# Nanobody substitutions against Bifidobacterium ferrous iron transport protein A

The surface this nanobody covered on ferrous iron transport protein A from Bifidobacterium comprised an exposed strand edge, a short acidic helical turn, neighbouring hydrophobic side chains and part of the amino terminus. All structures and binding effects described here were computed predictions, not laboratory measurements.

Target sequence: MALPRQIPSGARVVVRVIEGVDPADGRTKFRDFVGHVLAWDGRTLELSRDAAANGSRPQQRVSIDADTIATLKPVPERPRVRP

Starting nanobody: EVQLVESGGGVVQPGGSLRLSCAASGFPIGLYAMRWYRQAAGIERELIASIRLLDITDYVDSVKGRFTISRDNSENTMYLQMNSLRAEDTGLYYCARRDPKGVHIGRPPPPAKVYWGQGTLVTVSS

Residues are numbered sequentially along each chain, without an antibody numbering scheme. Initially, the binder's CDR3 ran along the strand edge, pairing its backbone with target Arg61, Ser63 and Asp65. Binder Arg35, Arg52 and Arg98 gathered around target Asp67, while the CDR2 leucines covered target Ile18 and Phe30.

Each mutant was made from, and compared with, the best design so far, called the reference. Substitutions were carried forward only when their mutant ranked higher.

## 1. p.His104Arg

Binder His104 in CDR3 shared a backbone hydrogen bond with target Ser63. Under p.His104Arg, the predicted interaction was essentially unaffected. Arginine kept the same bond, probably because main-chain pairing made little demand on this side chain.

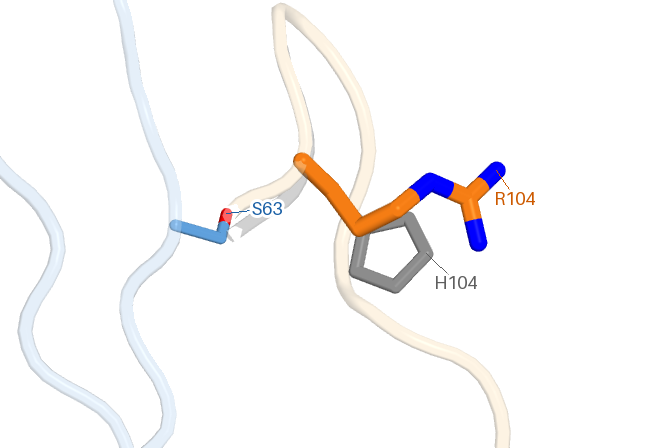
Binder p.His104Arg beside target Ser63, with the old side chain gray, the new one orange and the target blue. Here and below, any dashes link polar atoms that lie close in one sampled model; the description keeps to bonds found in a majority of the models.

## 2. p.Arg52Asn

Binder Arg52 in CDR2 lay against target Asp67 and hydrogen-bonded to the target backbone at Ala66, Asp67 and Ile69. Where p.Arg52Asn was made, modelled affinity was preserved. Asparagine only grazed target Asp67 and Ile69, and binder Pro100 left Asp67. Binder Leu54 gained contact with target Ala70, which may have partly offset the missing bonds.

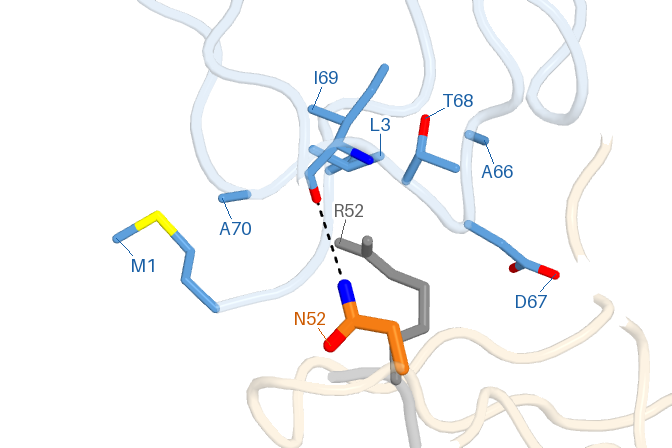
Binder p.Arg52Asn near target Ala66, Asp67 and Ile69.

## 3. p.Pro28Thr

Binder Pro28 in CDR1 had no lasting target contact. With p.Pro28Thr, binding was expected to stay level with the reference. Threonine also stayed clear of the target. The salt bridge from binder Asp61 to target Arg5 disappeared, but so did the close approach of binder Lys64 to that arginine, so the charge effects may have cancelled.

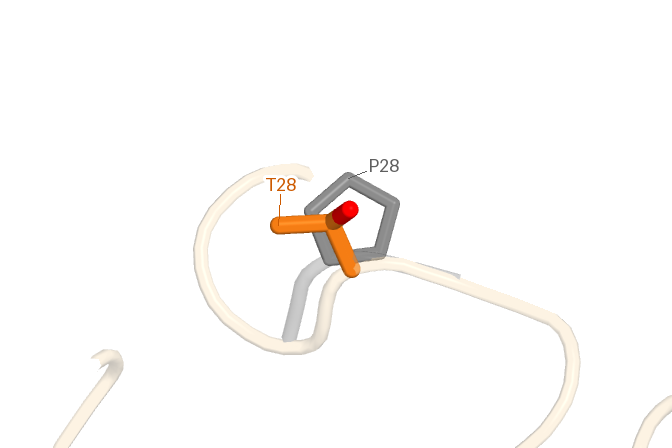
Binder p.Pro28Thr, with no target residue near enough to draw.

## 4. p.Arg52Ser and p.Ile56Leu

Binder Arg52 bonded to the backbone around the target's helical turn, and Ile56, also in CDR2, rested on target Ala70. Under p.Arg52Ser with p.Ile56Leu, the computed interaction was about the same. Serine made no persistent contact, and Leu56 met target Met1 instead. Binder Leu54 and Lys101 gained packing against target Ala70 and Asp65, respectively, perhaps compensating.

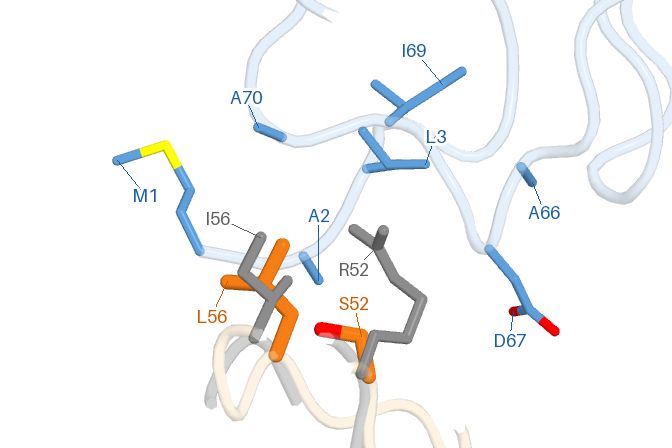
Binder p.Arg52Ser and p.Ile56Leu near target Met1, Asp67 and Ala70.

## 5. p.Thr57Arg

Binder Thr57 in CDR2 only brushed target Ala2. Where p.Thr57Arg was made, predicted affinity held steady. Arginine was just as peripheral, and its charge apparently found no partner.

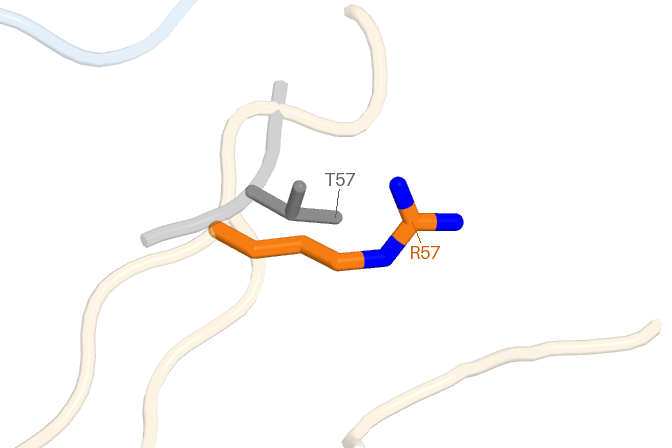
Binder p.Thr57Arg, with no target residue within drawing range.

## 6. p.Leu54Thr

Binder Leu54 in CDR2 covered target Ile18 and Phe30. Once p.Leu54Thr was introduced, expected binding remained level with the reference. Threonine sat against target Ala70, while binder Arg52, Ile56 and Lys101 gained packing with target Leu3, Ala2 and Asp65, respectively. The Arg52 bond to target Asp67 and the salt bridge to target Arg5 were lost, suggesting a roughly even exchange.

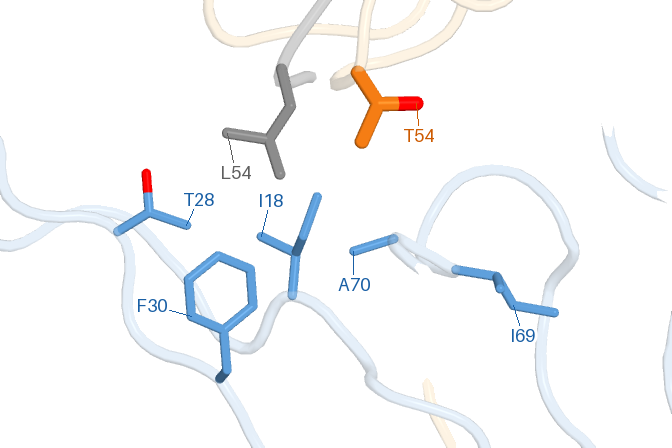
Binder p.Leu54Thr near target Ile18, Phe30 and Ala70.

## 7. p.Arg52Tyr and p.Lys101Asn

Binder Arg52 engaged the target's helical turn, and Lys101 in CDR3 bonded through its backbone to target Asp65. Under p.Arg52Tyr with p.Lys101Asn, interaction was predicted to be strongly disfavoured. The binder could not be placed reliably, leaving the new contacts unknown. A rigid ring may have fitted poorly where flexible arginine had reached the target backbone, but neither substitution was tested alone.

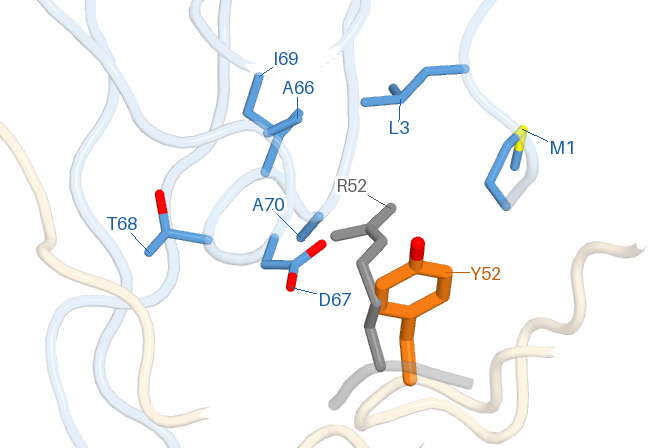
Binder p.Arg52Tyr near target Ala66, Asp67 and Ile69.

## 8. p.Val103Tyr

Binder Val103 in CDR3 sat in a hydrophobic patch formed by target Val17, Phe33, Val62 and Ile64. Where p.Val103Tyr was made, modelled affinity climbed, and this mutant became the reference.

Tyrosine retained contact with target Phe33, Val62 and Ile64, and reached target Glu19 and Arg31 with both packing and hydrogen bonds. It probably suited the site because its ring covered the nonpolar surface while its hydroxyl engaged the charged rim. Binder Lys101 and Ile105 also settled against target Asp65 and Val62, respectively, while binder Pro100 withdrew from target Asp65 and Asp67.

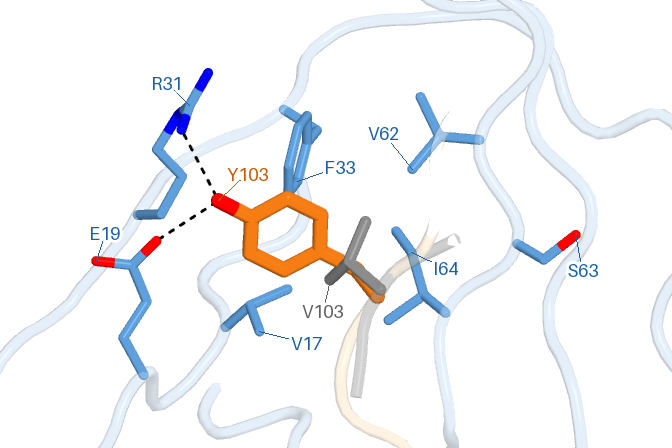
Binder p.Val103Tyr among target Val17, Glu19, Arg31, Phe33, Val62 and Ile64.

## 9. p.Arg52Val and p.Tyr103Lys

Binder Arg52 bonded to the target's helical turn, while Tyr103 spanned the hydrophobic patch and its rim. With p.Arg52Val and p.Tyr103Lys, binding was expected to fall far below the reference. No dependable bound arrangement emerged. Lysine lacked a ring and may have been repelled by target Arg31, while valine could not supply arginine's hydrogen bonds, but their separate effects were unresolved.

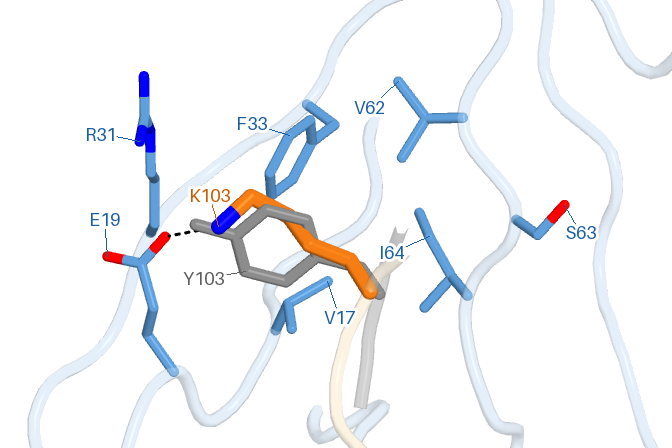
Binder p.Tyr103Lys near target Glu19, Arg31 and Phe33.

## 10. p.Gly102Arg

Binder Gly102 in CDR3 paired backbone to backbone with target Asp65. Under p.Gly102Arg, the computed interaction was heavily disfavoured. Arginine kept that bond and added packing and hydrogen bonds with target Glu19 and Thr68, so the contacts did not explain the loss. The loop may have needed glycine's small size or conformational freedom.

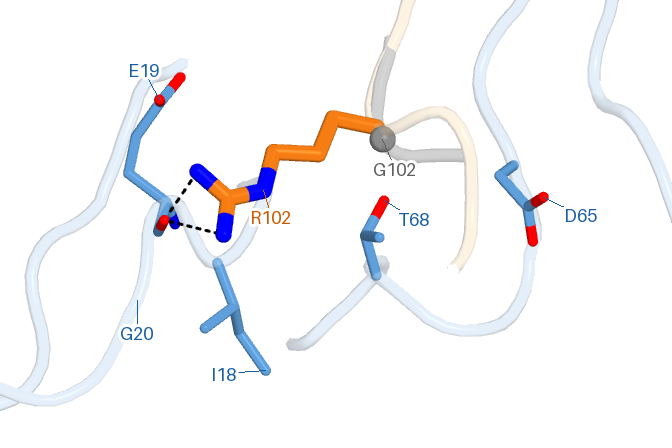
Binder p.Gly102Arg near target Glu19, Asp65 and Thr68.

## 11. p.Asp58Leu and p.Ile105Leu

Binder Asp58 in CDR2 lightly touched target Ala2, and binder Ile105 in CDR3 lay across target Gln60 and Val62. Where p.Asp58Leu and p.Ile105Leu were made, predicted affinity dropped sharply. Leu58 grazed target Gly42, Leu105 kept both partners, and binder Lys101 lost its packing against target Asp65. These small changes did not account for so large a drop, although losing aspartate's charge or isoleucine's strand-favouring branching may have mattered.

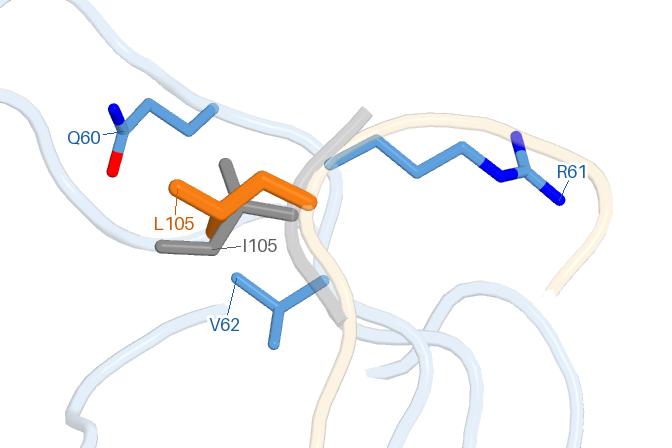
Binder p.Ile105Leu beside target Gln60, Arg61 and Val62.

## 12. p.Lys101Gly and p.Tyr103Val

Binder Lys101 touched and hydrogen-bonded to target Asp65, while binder Tyr103 reached across the patch to target Glu19 and Arg31. Once p.Lys101Gly and p.Tyr103Val were combined, binding was expected to decrease relative to the reference.

Glycine kept only the backbone bond, and valine contacted target Val17, Phe33 and Ile64 without reaching the rim. Binder Pro100 regained target Asp65 and Asp67, but binder Leu31 and Ile105 lost target Val21 and Val62, respectively. Reversing the earlier tyrosine gain was a plausible cause, though glycine may have contributed.

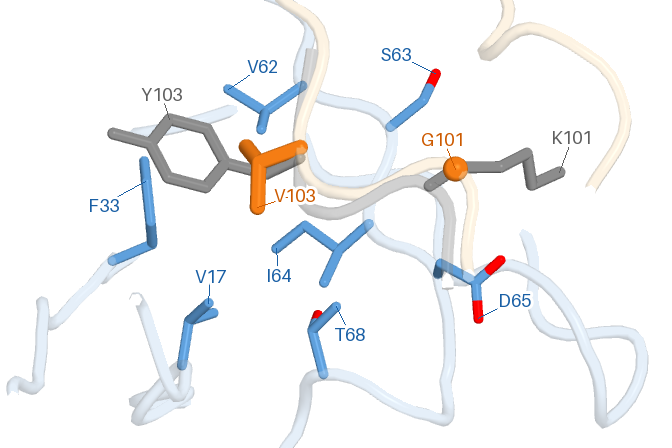
Binder p.Tyr103Val and p.Lys101Gly near target Val17, Phe33, Ile64 and Asp65.

## 13. p.Arg52Tyr and p.Asp58Gly

Binder Arg52 lay against the target's helical turn, and Asp58 skimmed target Ala2. Under p.Arg52Tyr with p.Asp58Gly, the modelled interaction was strongly disfavoured, and no trustworthy complex resulted. Tyr52 had now accompanied a large loss with two different partner substitutions, which suggested a poor fit without excluding a role for Gly58.

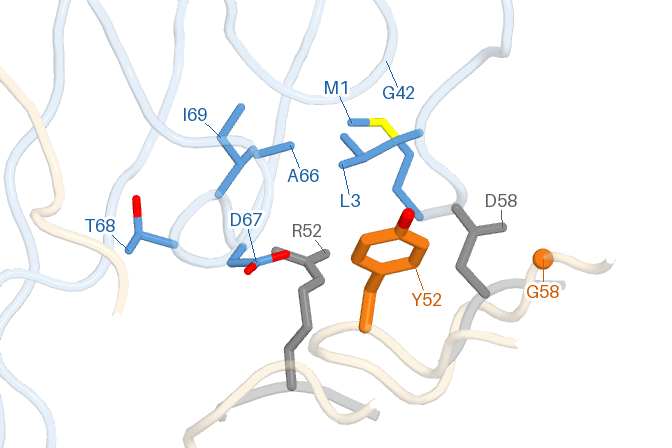
Binder p.Arg52Tyr and p.Asp58Gly near target Leu3, Gly42 and Asp67.

## 14. p.Arg52Phe and p.Asp58Trp

Binder Arg52 donated hydrogen bonds to the target backbone, while Asp58 sat at the edge of target Ala2. Where p.Arg52Phe and p.Asp58Trp were made, computed affinity fell steeply. The binder's position was too uncertain to assign contacts. Replacing two charged residues with bulky aromatics may have crowded CDR2 against the target or altered its shape.

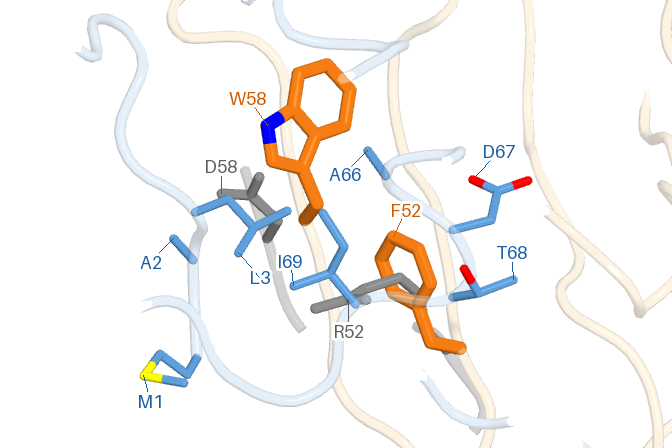
Binder p.Arg52Phe and p.Asp58Trp near target Ala2, Leu3 and Asp67.

## 15. p.Ile105Asn and p.Gly106Tyr

Binder Ile105 covered target Gln60 and Val62, and its CDR3 neighbour Gly106 paired with the backbone of target Arg61. With p.Ile105Asn and p.Gly106Tyr, expected binding decreased greatly relative to the reference. Both new residues made only glancing contact, and the bond to Arg61 vanished. Binder Pro100 regained target Asp65 and Asp67, apparently too little to offset the loosened strand pairing.

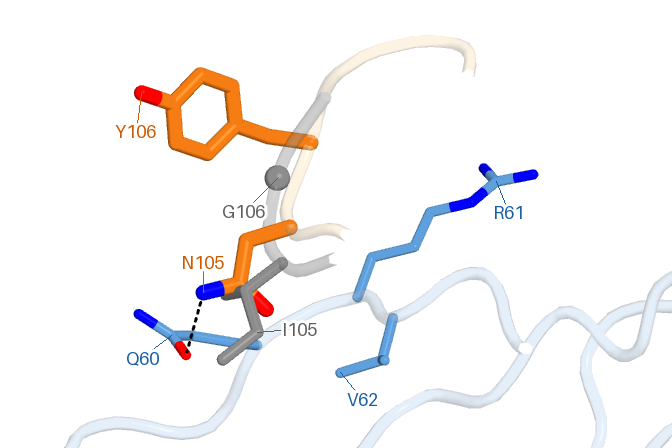
Binder p.Ile105Asn and p.Gly106Tyr beside target Gln60, Arg61 and Val62.

## 16. p.Asp58Arg and p.Ile105Gln

Binder Asp58 just reached target Ala2, and binder Ile105 rested on target Gln60 and Val62. Under p.Asp58Arg with p.Ile105Gln, interaction was predicted to be severely disfavoured. No reliable binding geometry was obtained. Charge reversal in CDR2, a polar side chain beside target Val62, or both could have been responsible.

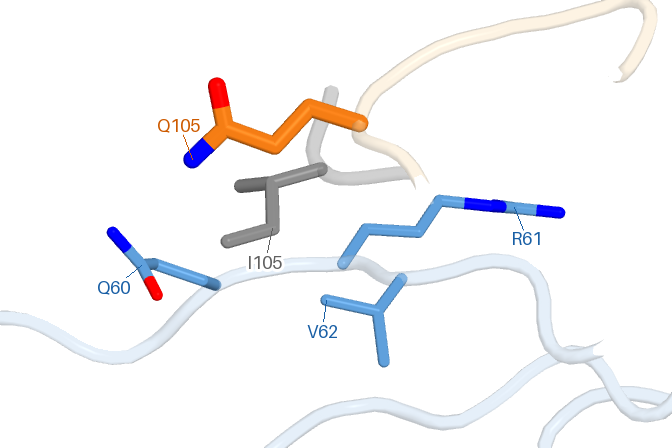
Binder p.Ile105Gln beside target Gln60, Arg61 and Val62.

## 17. p.Arg35Lys and p.Lys101Thr

Binder Arg35 in CDR1 formed a salt bridge with target Asp67, and binder Lys101 met target Asp65 through packing and a backbone hydrogen bond. Where p.Arg35Lys and p.Lys101Thr were made, predicted affinity rose, and both joined Tyr103 in the reference.

Lys35 preserved the salt bridge, while Thr101 kept the backbone bond and added a side-chain bond to Asp65. Binder Asp58 now lay against target Ala2 and bonded to the backbone of target Leu3, and binder Pro100 regained target Asp67. Binder Leu31 left target Val21, and binder Arg52 lost its bond to Asp67. A short hydroxyl donor plausibly suited the target's carboxylate, but the gain belonged to the pair.

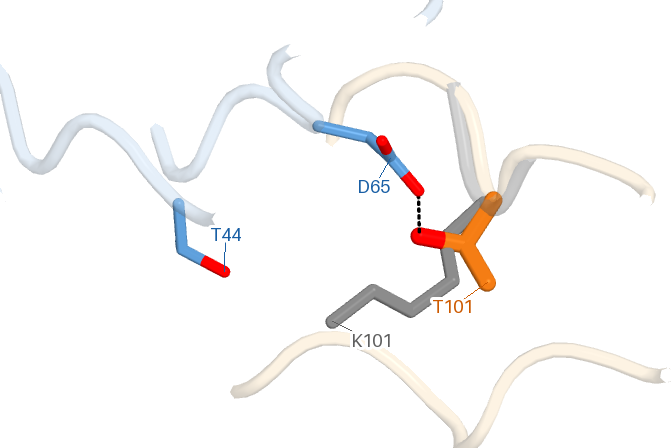
Binder p.Lys101Thr near target Thr44 and Asp65.

## 18. p.Pro100His and p.Gly106Asn

In CDR3, binder Pro100 touched target Asp67 and Thr68, and binder Gly106 paired with target Arg61. Once p.Pro100His and p.Gly106Asn were introduced, binding was expected to increase relative to the reference, and both were kept.

Histidine lay against target Asp65 and Thr68. Asparagine retained the main-chain pairing, added a side-chain bond to the Arg61 backbone and contacted target Gln60. Together they may have secured both ends of the paired CDR3 segment, although neither effect was isolated.

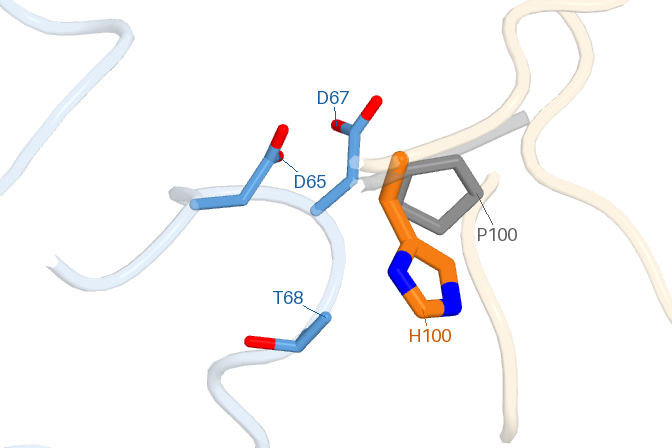
Binder p.Pro100His near target Asp65, Asp67 and Thr68.

## The resulting design and what the target favoured

The best design was mutant 18, which carried p.Arg35Lys, p.Pro100His, p.Lys101Thr, p.Val103Tyr and p.Gly106Asn. Its predicted binding ranked far above that of the starting nanobody, and its interface was modelled with confidence.

Final sequence: EVQLVESGGGVVQPGGSLRLSCAASGFPIGLYAMKWYRQAAGIERELIASIRLLDITDYVDSVKGRFTISRDNSENTMYLQMNSLRAEDTGLYYCARRDHTGYHINRPPPPAKVYWGQGTLVTVSS

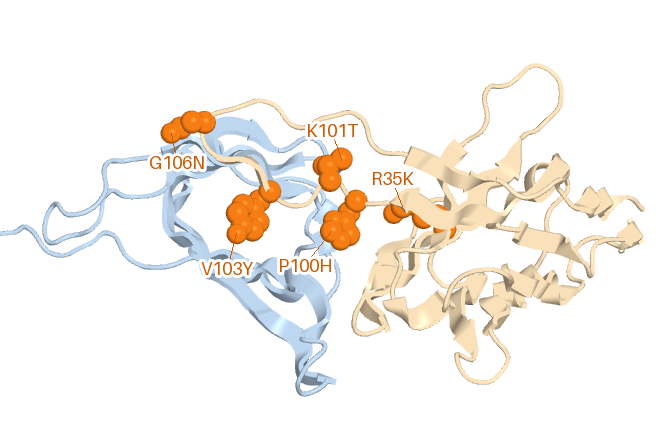
The whole final complex, with the target pale blue, the binder pale orange and side chains that differ from the start as orange spheres.

The predictions favoured a CDR3 whose backbone at positions 102, 104 and 106 paired with target Asp65, Ser63 and Arg61. The clearest side-chain gain came from binder Tyr103, which offered a ring to the hydrophobic patch and a hydroxyl to target Glu19 and Arg31. Short hydrogen-bonding side chains at binder positions 101 and 106, and histidine at 100, were favoured as parts of double substitutions. Positive residues at binder positions 35 and 98 complemented the acidic surface around target Asp65 and Asp67, though removing those charges was never tested.

The binder tolerated the substitutions tried at positions 28, 54, 56, 57 and 104, as well as small polar residues at 52, without predicted gain. The predictions argued for keeping binder Gly102, where arginine added contacts yet ranked far lower. On the weaker evidence of double mutants, they also favoured retaining binder Asp58 and Ile105, and avoiding aromatics or valine at 52, lysine at 103 and tyrosine at 106.